The site on this target, an AraC-like DNA-binding protein from Actinomycetota, poses a problem of mixed chemistry. Leucines, valines and tryptophans lie among arginines and acidic residues, so a binder has to cover greasy surface without burying charges that lack a partner. The structures and binding effects described here all come from computation, and none has been measured.

Target sequence: MTTTPSGRDRLRELLDAVLDEGNRTLGDMAGGAHASPYHFSRMLSRDVGEAPVALRRRVMLERAAWRLRHGATVTDAAWEAGYESVEGFSRAFTRAFGHAPSETGTAGGSVWLAPQ

Starting minibinder, 94 residues: MKKIKIKIKFKDKKNLSKDVIKAFNEFKKTGINSPTLIRLFFVLVKKYPDDGEDILDKIMSILFSWLTEEDAKKIAEELGKNDLVEDVEIEIED

In the starting model, binder helices 2 and 3 cover target L11, L15, L19, V48 and V59. Binder S34 and T36 hydrogen-bond to target E62, while nearby loops and helix 4 meet target W66 and W112.

## Variant 1: D71E

The D71E variant is predicted to leave the binder just as able to bind the target. In binder helix 4, D71 hydrogen-bonds to target S110, whereas the longer glutamate finds no lasting partner. The binder moves, bringing its N33 and P35 against target W112, which may offset the lost bond. The starting design stays in place.

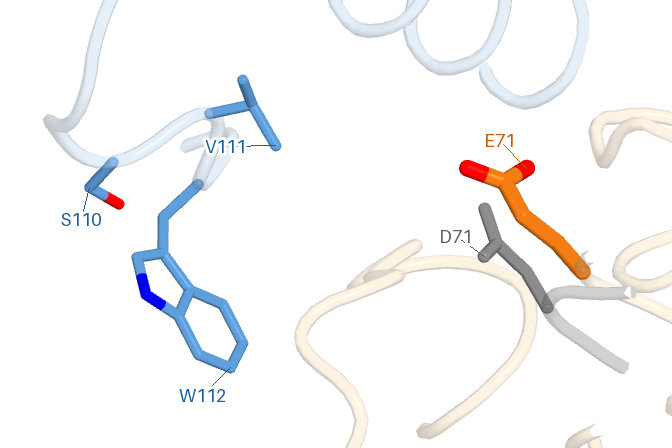
D71E near target S110, V111 and W112, with the old side chain gray, the new one orange and target residues blue. Here and below, any dashes link polar atoms that lie close in one sampled model; the text goes by what most predictions agree on, which may be fewer bonds.

## Variant 2: K3F+S34T+I59L+L67F

The modelled grip of K3F+S34T+I59L+L67F on the target is looser than before. In binder strand 1, F3 gives up the lysine's salt bridge with target D20. Loop residue T34 only grazes target E62, to which serine hydrogen-bonds, and L59 in helix 3 eases away from target L15. Loop residue F67 still rests on target W66. The lost polar links are a plausible cost, but the four effects cannot be separated. None is kept.

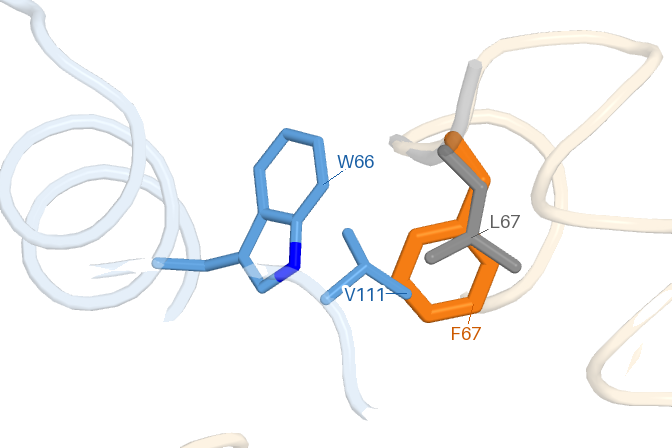
L67F beside target W66 and V111.

## Variant 3: S34H+K74W

With S34H+K74W, the predicted affinity falls steeply, and the binder can no longer be placed reliably. Binder S34 offers a small hydroxyl to target E62, while K74 in helix 4 has no regular target partner. An imidazole may be too bulky for the serine's place, although the new tryptophan could also be responsible. Both are dropped.

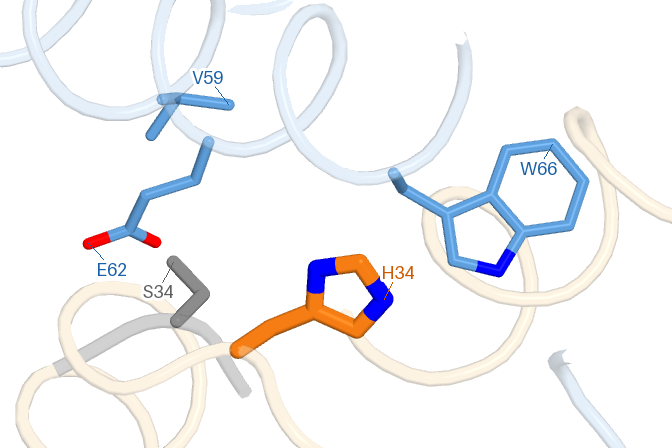
S34H with target V59, E62 and W66.

## Variant 4: L67M

Note: L67M is expected to leave the strength of the complex unchanged. The binder's loop leucine lies against target W66, and methionine meets target W112 instead as the binder resettles. Trading one tryptophan surface for another appears to be an even exchange. L67 stays.

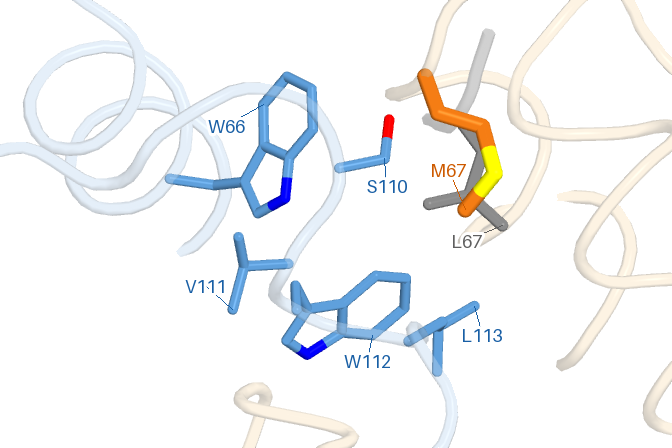
L67M among target W66, V111, W112 and L113.

## Variant 5: P35A+I55L

The P35A+I55L form is predicted to perform far worse than the best design so far, with no dependable binding position. Binder P35, at the start of helix 2, sits against target E62, and I55 in helix 3 covers target L11. Alanine removes the ring's constraint on the backbone, and leucine moves a branch point. Either could spoil a close fit, and neither is retained.

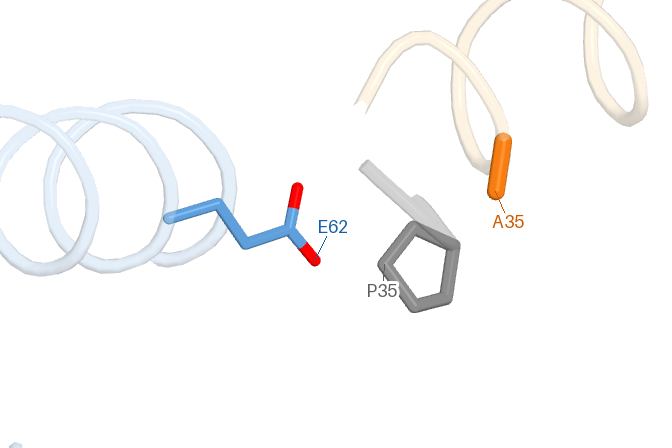
P35A next to target E62, with the variant laid onto the earlier design's pose.

## Variant 6: M1G+D51K

With M1G+D51K, the modelled binder appears to bind more tightly. Binder position 1 stays clear of the target before and after. Loop residue D51 has a salt bridge with target R8 that K51 gives up, but the binder shifts and its K47 gains one with target D47. A more positive binder may suit that acidic neighbour, though neither mutation is tested alone. This becomes the best design so far, and both are carried forward.

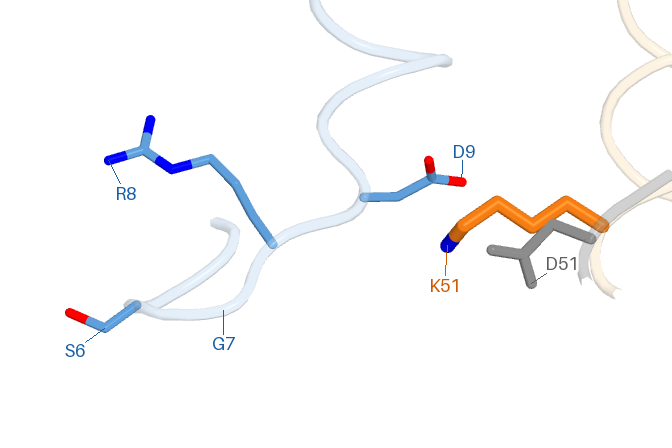
D51K near target S6, G7, R8 and D9.

## Variant 7: N33S+P35D

The N33S+P35D variant is predicted to leave the binder less able to bind. Binder S33 reaches target W112, a contact the loop asparagine lacks. D35 replaces proline's packing against target E62 with a backbone hydrogen bond, and the binder moves. Putting a carboxylate near that glutamate may cost more than the new contacts return. The pair is set aside.

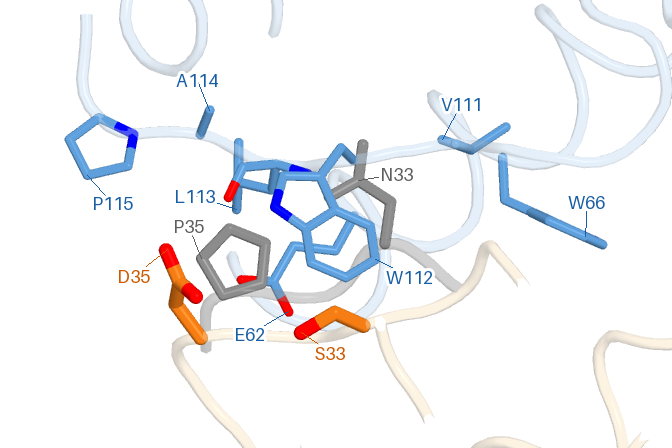
N33S and P35D with target E62, W66, W112 and L113.

## Variant 8: I32V+L40K+L44A+K47R

For I32V+L40K+L44A+K47R, the computed grip is much looser, and no trustworthy arrangement emerges. Beforehand, binder loop residue I32 touches target W66, and in helix 2, L40 covers target V48, L44 covers L15 and K47 pairs with D47. The variant shrinks two nonpolar side chains and puts a charge on a third, which probably undermines the hydrophobic face. No single mutation can be blamed, and all are discarded.

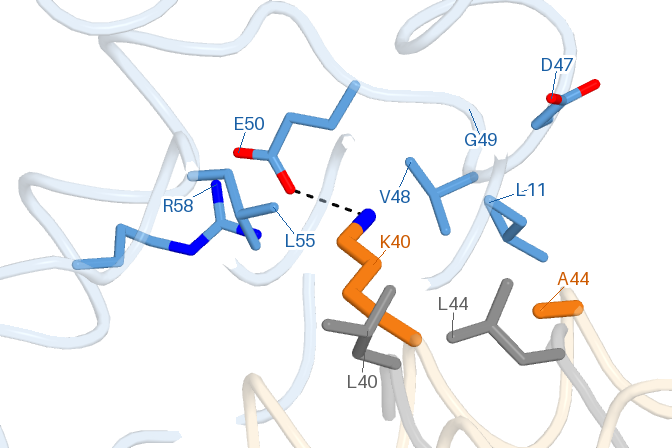
L40K and L44A facing target L11, D47, V48 and L55.

## Variant 9: K7E

With K7E, the predicted affinity stays where it was. Neither lysine nor glutamate at this position in binder strand 1 holds on to the target. The binder adjusts and its T36 loses contact with target R58, at no evident cost. The mutation is not adopted here.

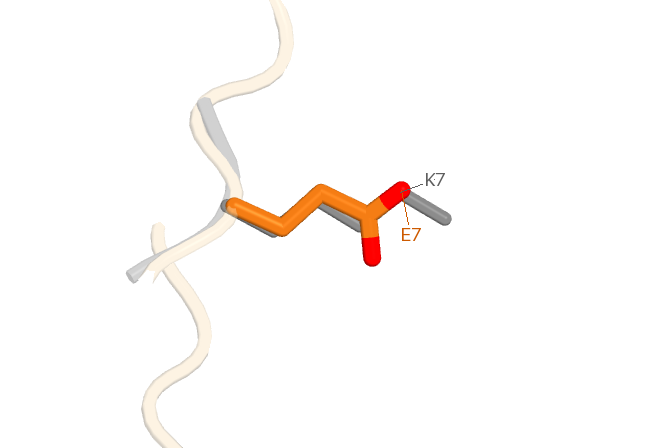
K7E, with no target residue close enough to be drawn.

## Variant 10: K7E+F27V+K58V+I62A

Note: K7E+F27V+K58V+I62A is expected to strengthen the complex. Binder positions 7 and 27, the latter in helix 1, remain out of contact. In helix 3, K58 lies on target L15 and forms a salt bridge with D16, whereas V58 fits against target R8, L11 and R12. Binder position 62 moves from target L19 to L15 on becoming alanine, and the bridge from binder K47 to target D47 is lost.

Shorter side chains may let helix 3 seat differently on the target's leucines. K7E alone changes little, but the credit within this combination cannot be assigned. All four enter the best design so far.

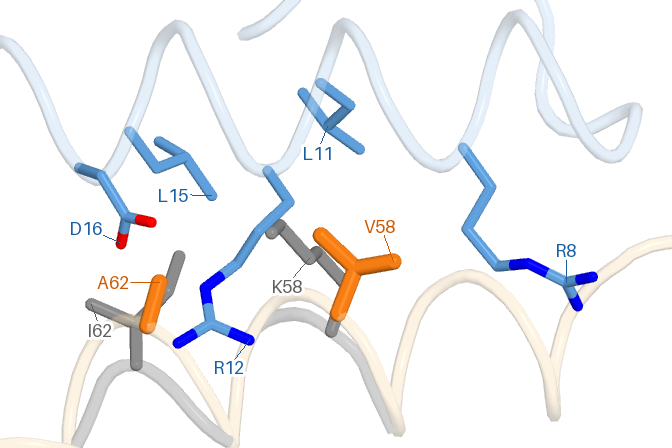
K58V and I62A with target R8, L11, R12, L15 and D16, the old binder laid onto the new pose.

## Variant 11: P35L+L40F

The P35L+L40F form is computed to perform far worse than the best design so far, and its placement becomes uncertain. Binder P35 now sits against target E62 and L113, and L40 against target V48 and L55. Both replacements add bulk to helix 2 where it already meets the target, so crowding is a possible cause. Neither is kept.

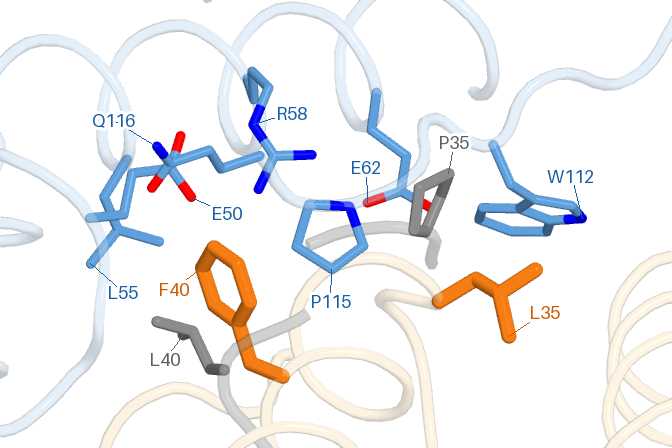
L40F and P35L near target L55, R58, E62 and W112.

## Variant 12: P35L

With P35L alone, the binder appears in the prediction to bind far less tightly, again without a reliable position. This mutation is therefore enough to produce such a loss, leaving the effect of L40F unknown. Proline's compact, rigid ring probably suits the start of helix 2 beside target E62, consistent with the setbacks in the alanine and aspartate variants. P35 stays.

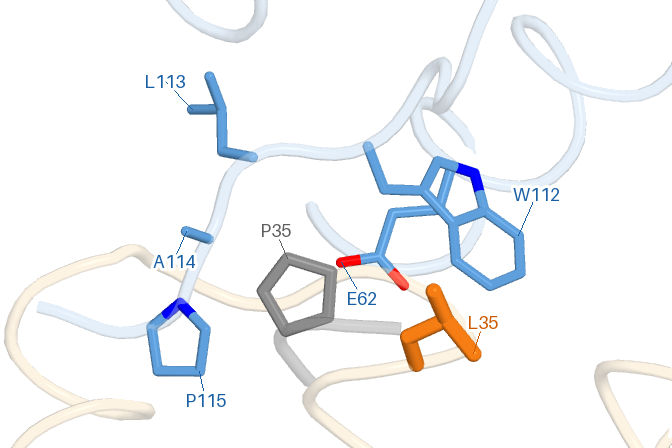
P35L with target E62, W112 and L113, the variant laid onto the earlier design's pose.

## Variant 13: K28R+I32Y+R39E+L44M

The K28R+I32Y+R39E+L44M variant is predicted to leave the binder much less able to bind. Binder position 28 in helix 1 stays off the target, and Y32 keeps the isoleucine's contact with target W66. In helix 2, R39 pairs with target E50 but sits near R58, while E39 pairs with R58 instead. M44 makes fuller contact than leucine with target L11, D47 and V48.

These look like local gains, yet the binder moves, separating its P35 from target L113 and its W66 from target W66. Those losses may matter, but the contacts do not explain so large a drop. The set is rejected.

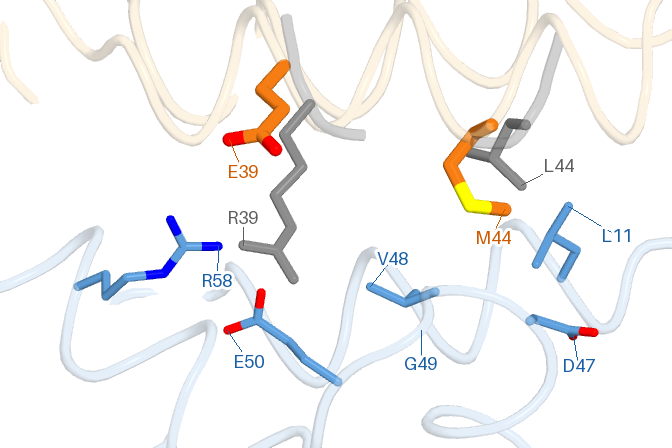
L44M and R39E with target L11, D47, V48, E50 and R58.

## Variant 14: I59T

The I59T variant's modelled grip is no tighter or looser than before. Binder I59 in helix 3 only brushes target L15, and threonine lets go of it. Binder L44 and Y48 gain contact with target D47, while P35 leaves target L113. Position 59 seems to contribute little in this arrangement, and isoleucine is retained.

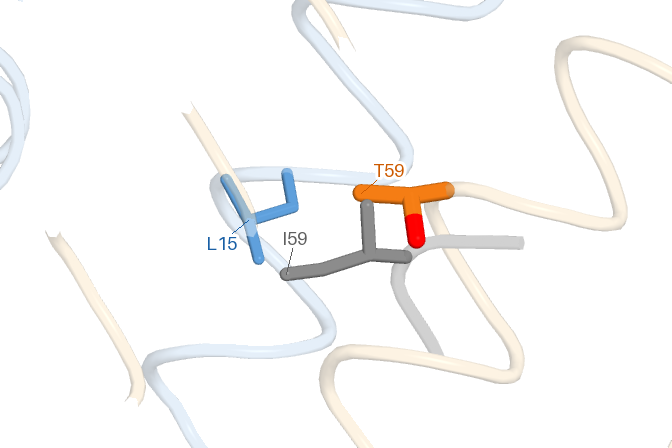
I59T near target L15.

## Variant 15: A62M+W66N

With A62M+W66N, the predicted affinity falls. In binder helix 3, M62 reaches target L19, V59 and R63, where alanine touches L15. Binder W66 spreads over target R63, W66 and R67, while the smaller N66 hydrogen-bonds to R63 and W66 and keeps some packing on the latter.

As the binder moves, its Y48 and K51 gain contacts, but L67 leaves target W66, P35 leaves L113, and D54 nears the like-charged target D9. Polar bonds may be poor compensation for a broad indole, or methionine may displace the helix. Neither is carried forward.

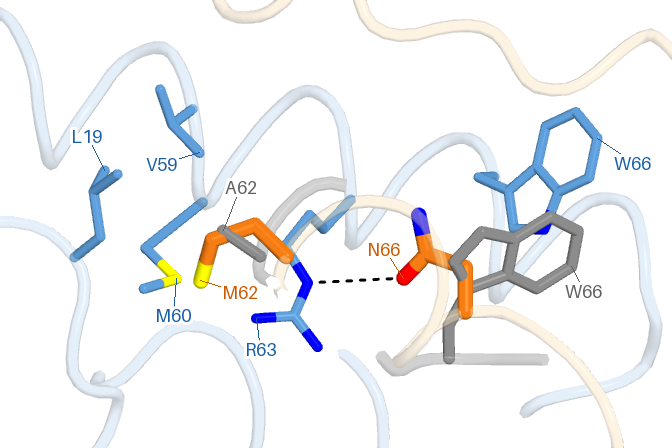
W66N and A62M with target L19, V59, R63 and W66, the old binder laid onto the new pose.

## Variant 16: V43K

Note: V43K is expected to strengthen the complex. Valine in binder helix 2 rests against target V48, whereas lysine hydrogen-bonds to that residue's backbone. Target V48 lies at the end of a helix, where exposed carbonyls can welcome a positive group, which may explain the gain. The binder also shifts, adding contacts from its T30 to target W112 and its Y48 to target D47, though P35 leaves target L113 and D54 approaches target D9. K43 joins the best design so far.

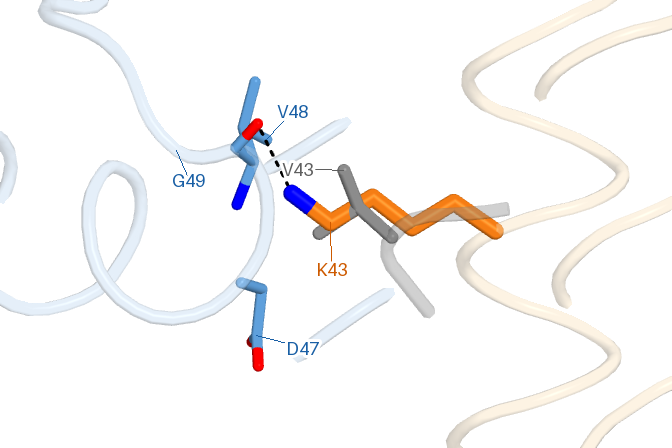
V43K beside target D47, V48 and G49.

## Variant 17: L84V

The L84V form is predicted to perform on a par with the best design so far. This binder loop position engages the target with neither side chain, so the indifference is unsurprising. L84 stays.

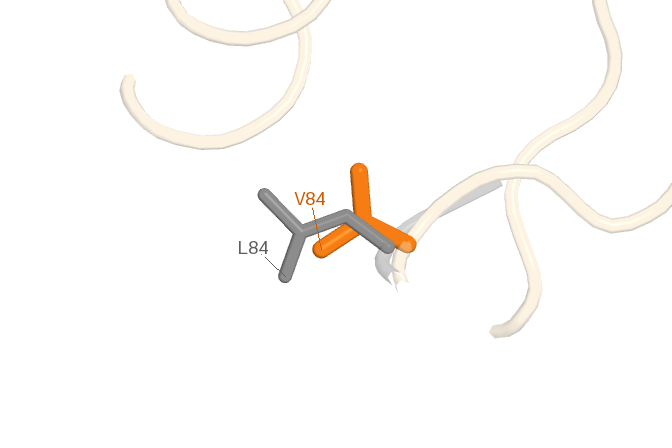
L84V, with no target residue near enough to be drawn.

## What the target wants

The best design overall is variant 16, which carries M1G+K7E+F27V+V43K+D51K+K58V+I62A. Its interface is modelled with confidence, and it is predicted to bind far better than the starting design.

Final sequence: GKKIKIEIKFKDKKNLSKDVIKAFNEVKKTGINSPTLIRLFFKLVKKYPDKGEDILDVIMSALFSWLTEEDAKKIAEELGKNDLVEDVEIEIED

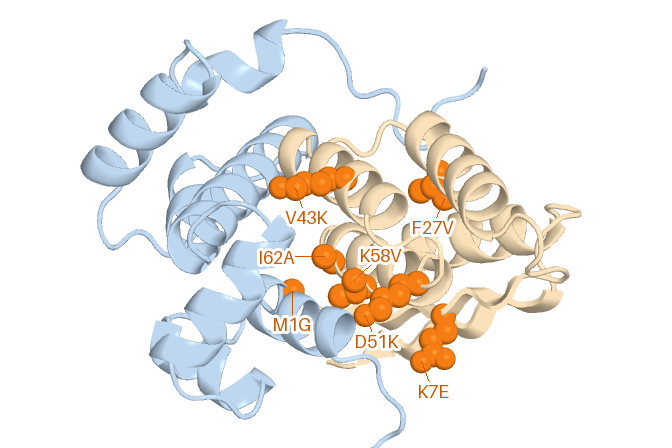
The whole final complex, with the target pale blue, the binder pale orange and side chains that differ from the start as orange spheres.

The predictions favor a nonpolar centre in which binder L37, L40, L44, I55, V58 and A62 cover target L11, L15, L19, V48 and V59. Small side chains at binder 58 and 62 suit this arrangement, though that evidence comes from combined mutations. Binder W66 supplies a broad aromatic face for target R63 and W66, while binder I32, L67 and I75 gather around target W112.

At target E62, the models favor the hydroxyls of binder S34 and T36, with proline between them. Around the rim they favor complementary polar groups: binder K43 at the backbone of target V48, K47 at D47, K51 at D9 and K3 at D20. Binder E7, D54 and D57 all pair with target R12 in the final model, although E7 brings no predicted gain when tried alone.

The clearest thing to avoid is replacing binder P35, since every variant that does so is predicted to bind worse. More tentatively, the predictions argue against enlarging binder S34, putting charge or small side chains at 40 and 44, and giving up the tryptophan at 66. An added salt bridge or hydrogen bond is no guarantee of predicted improvement, because the whole binder can shift and lose contacts elsewhere.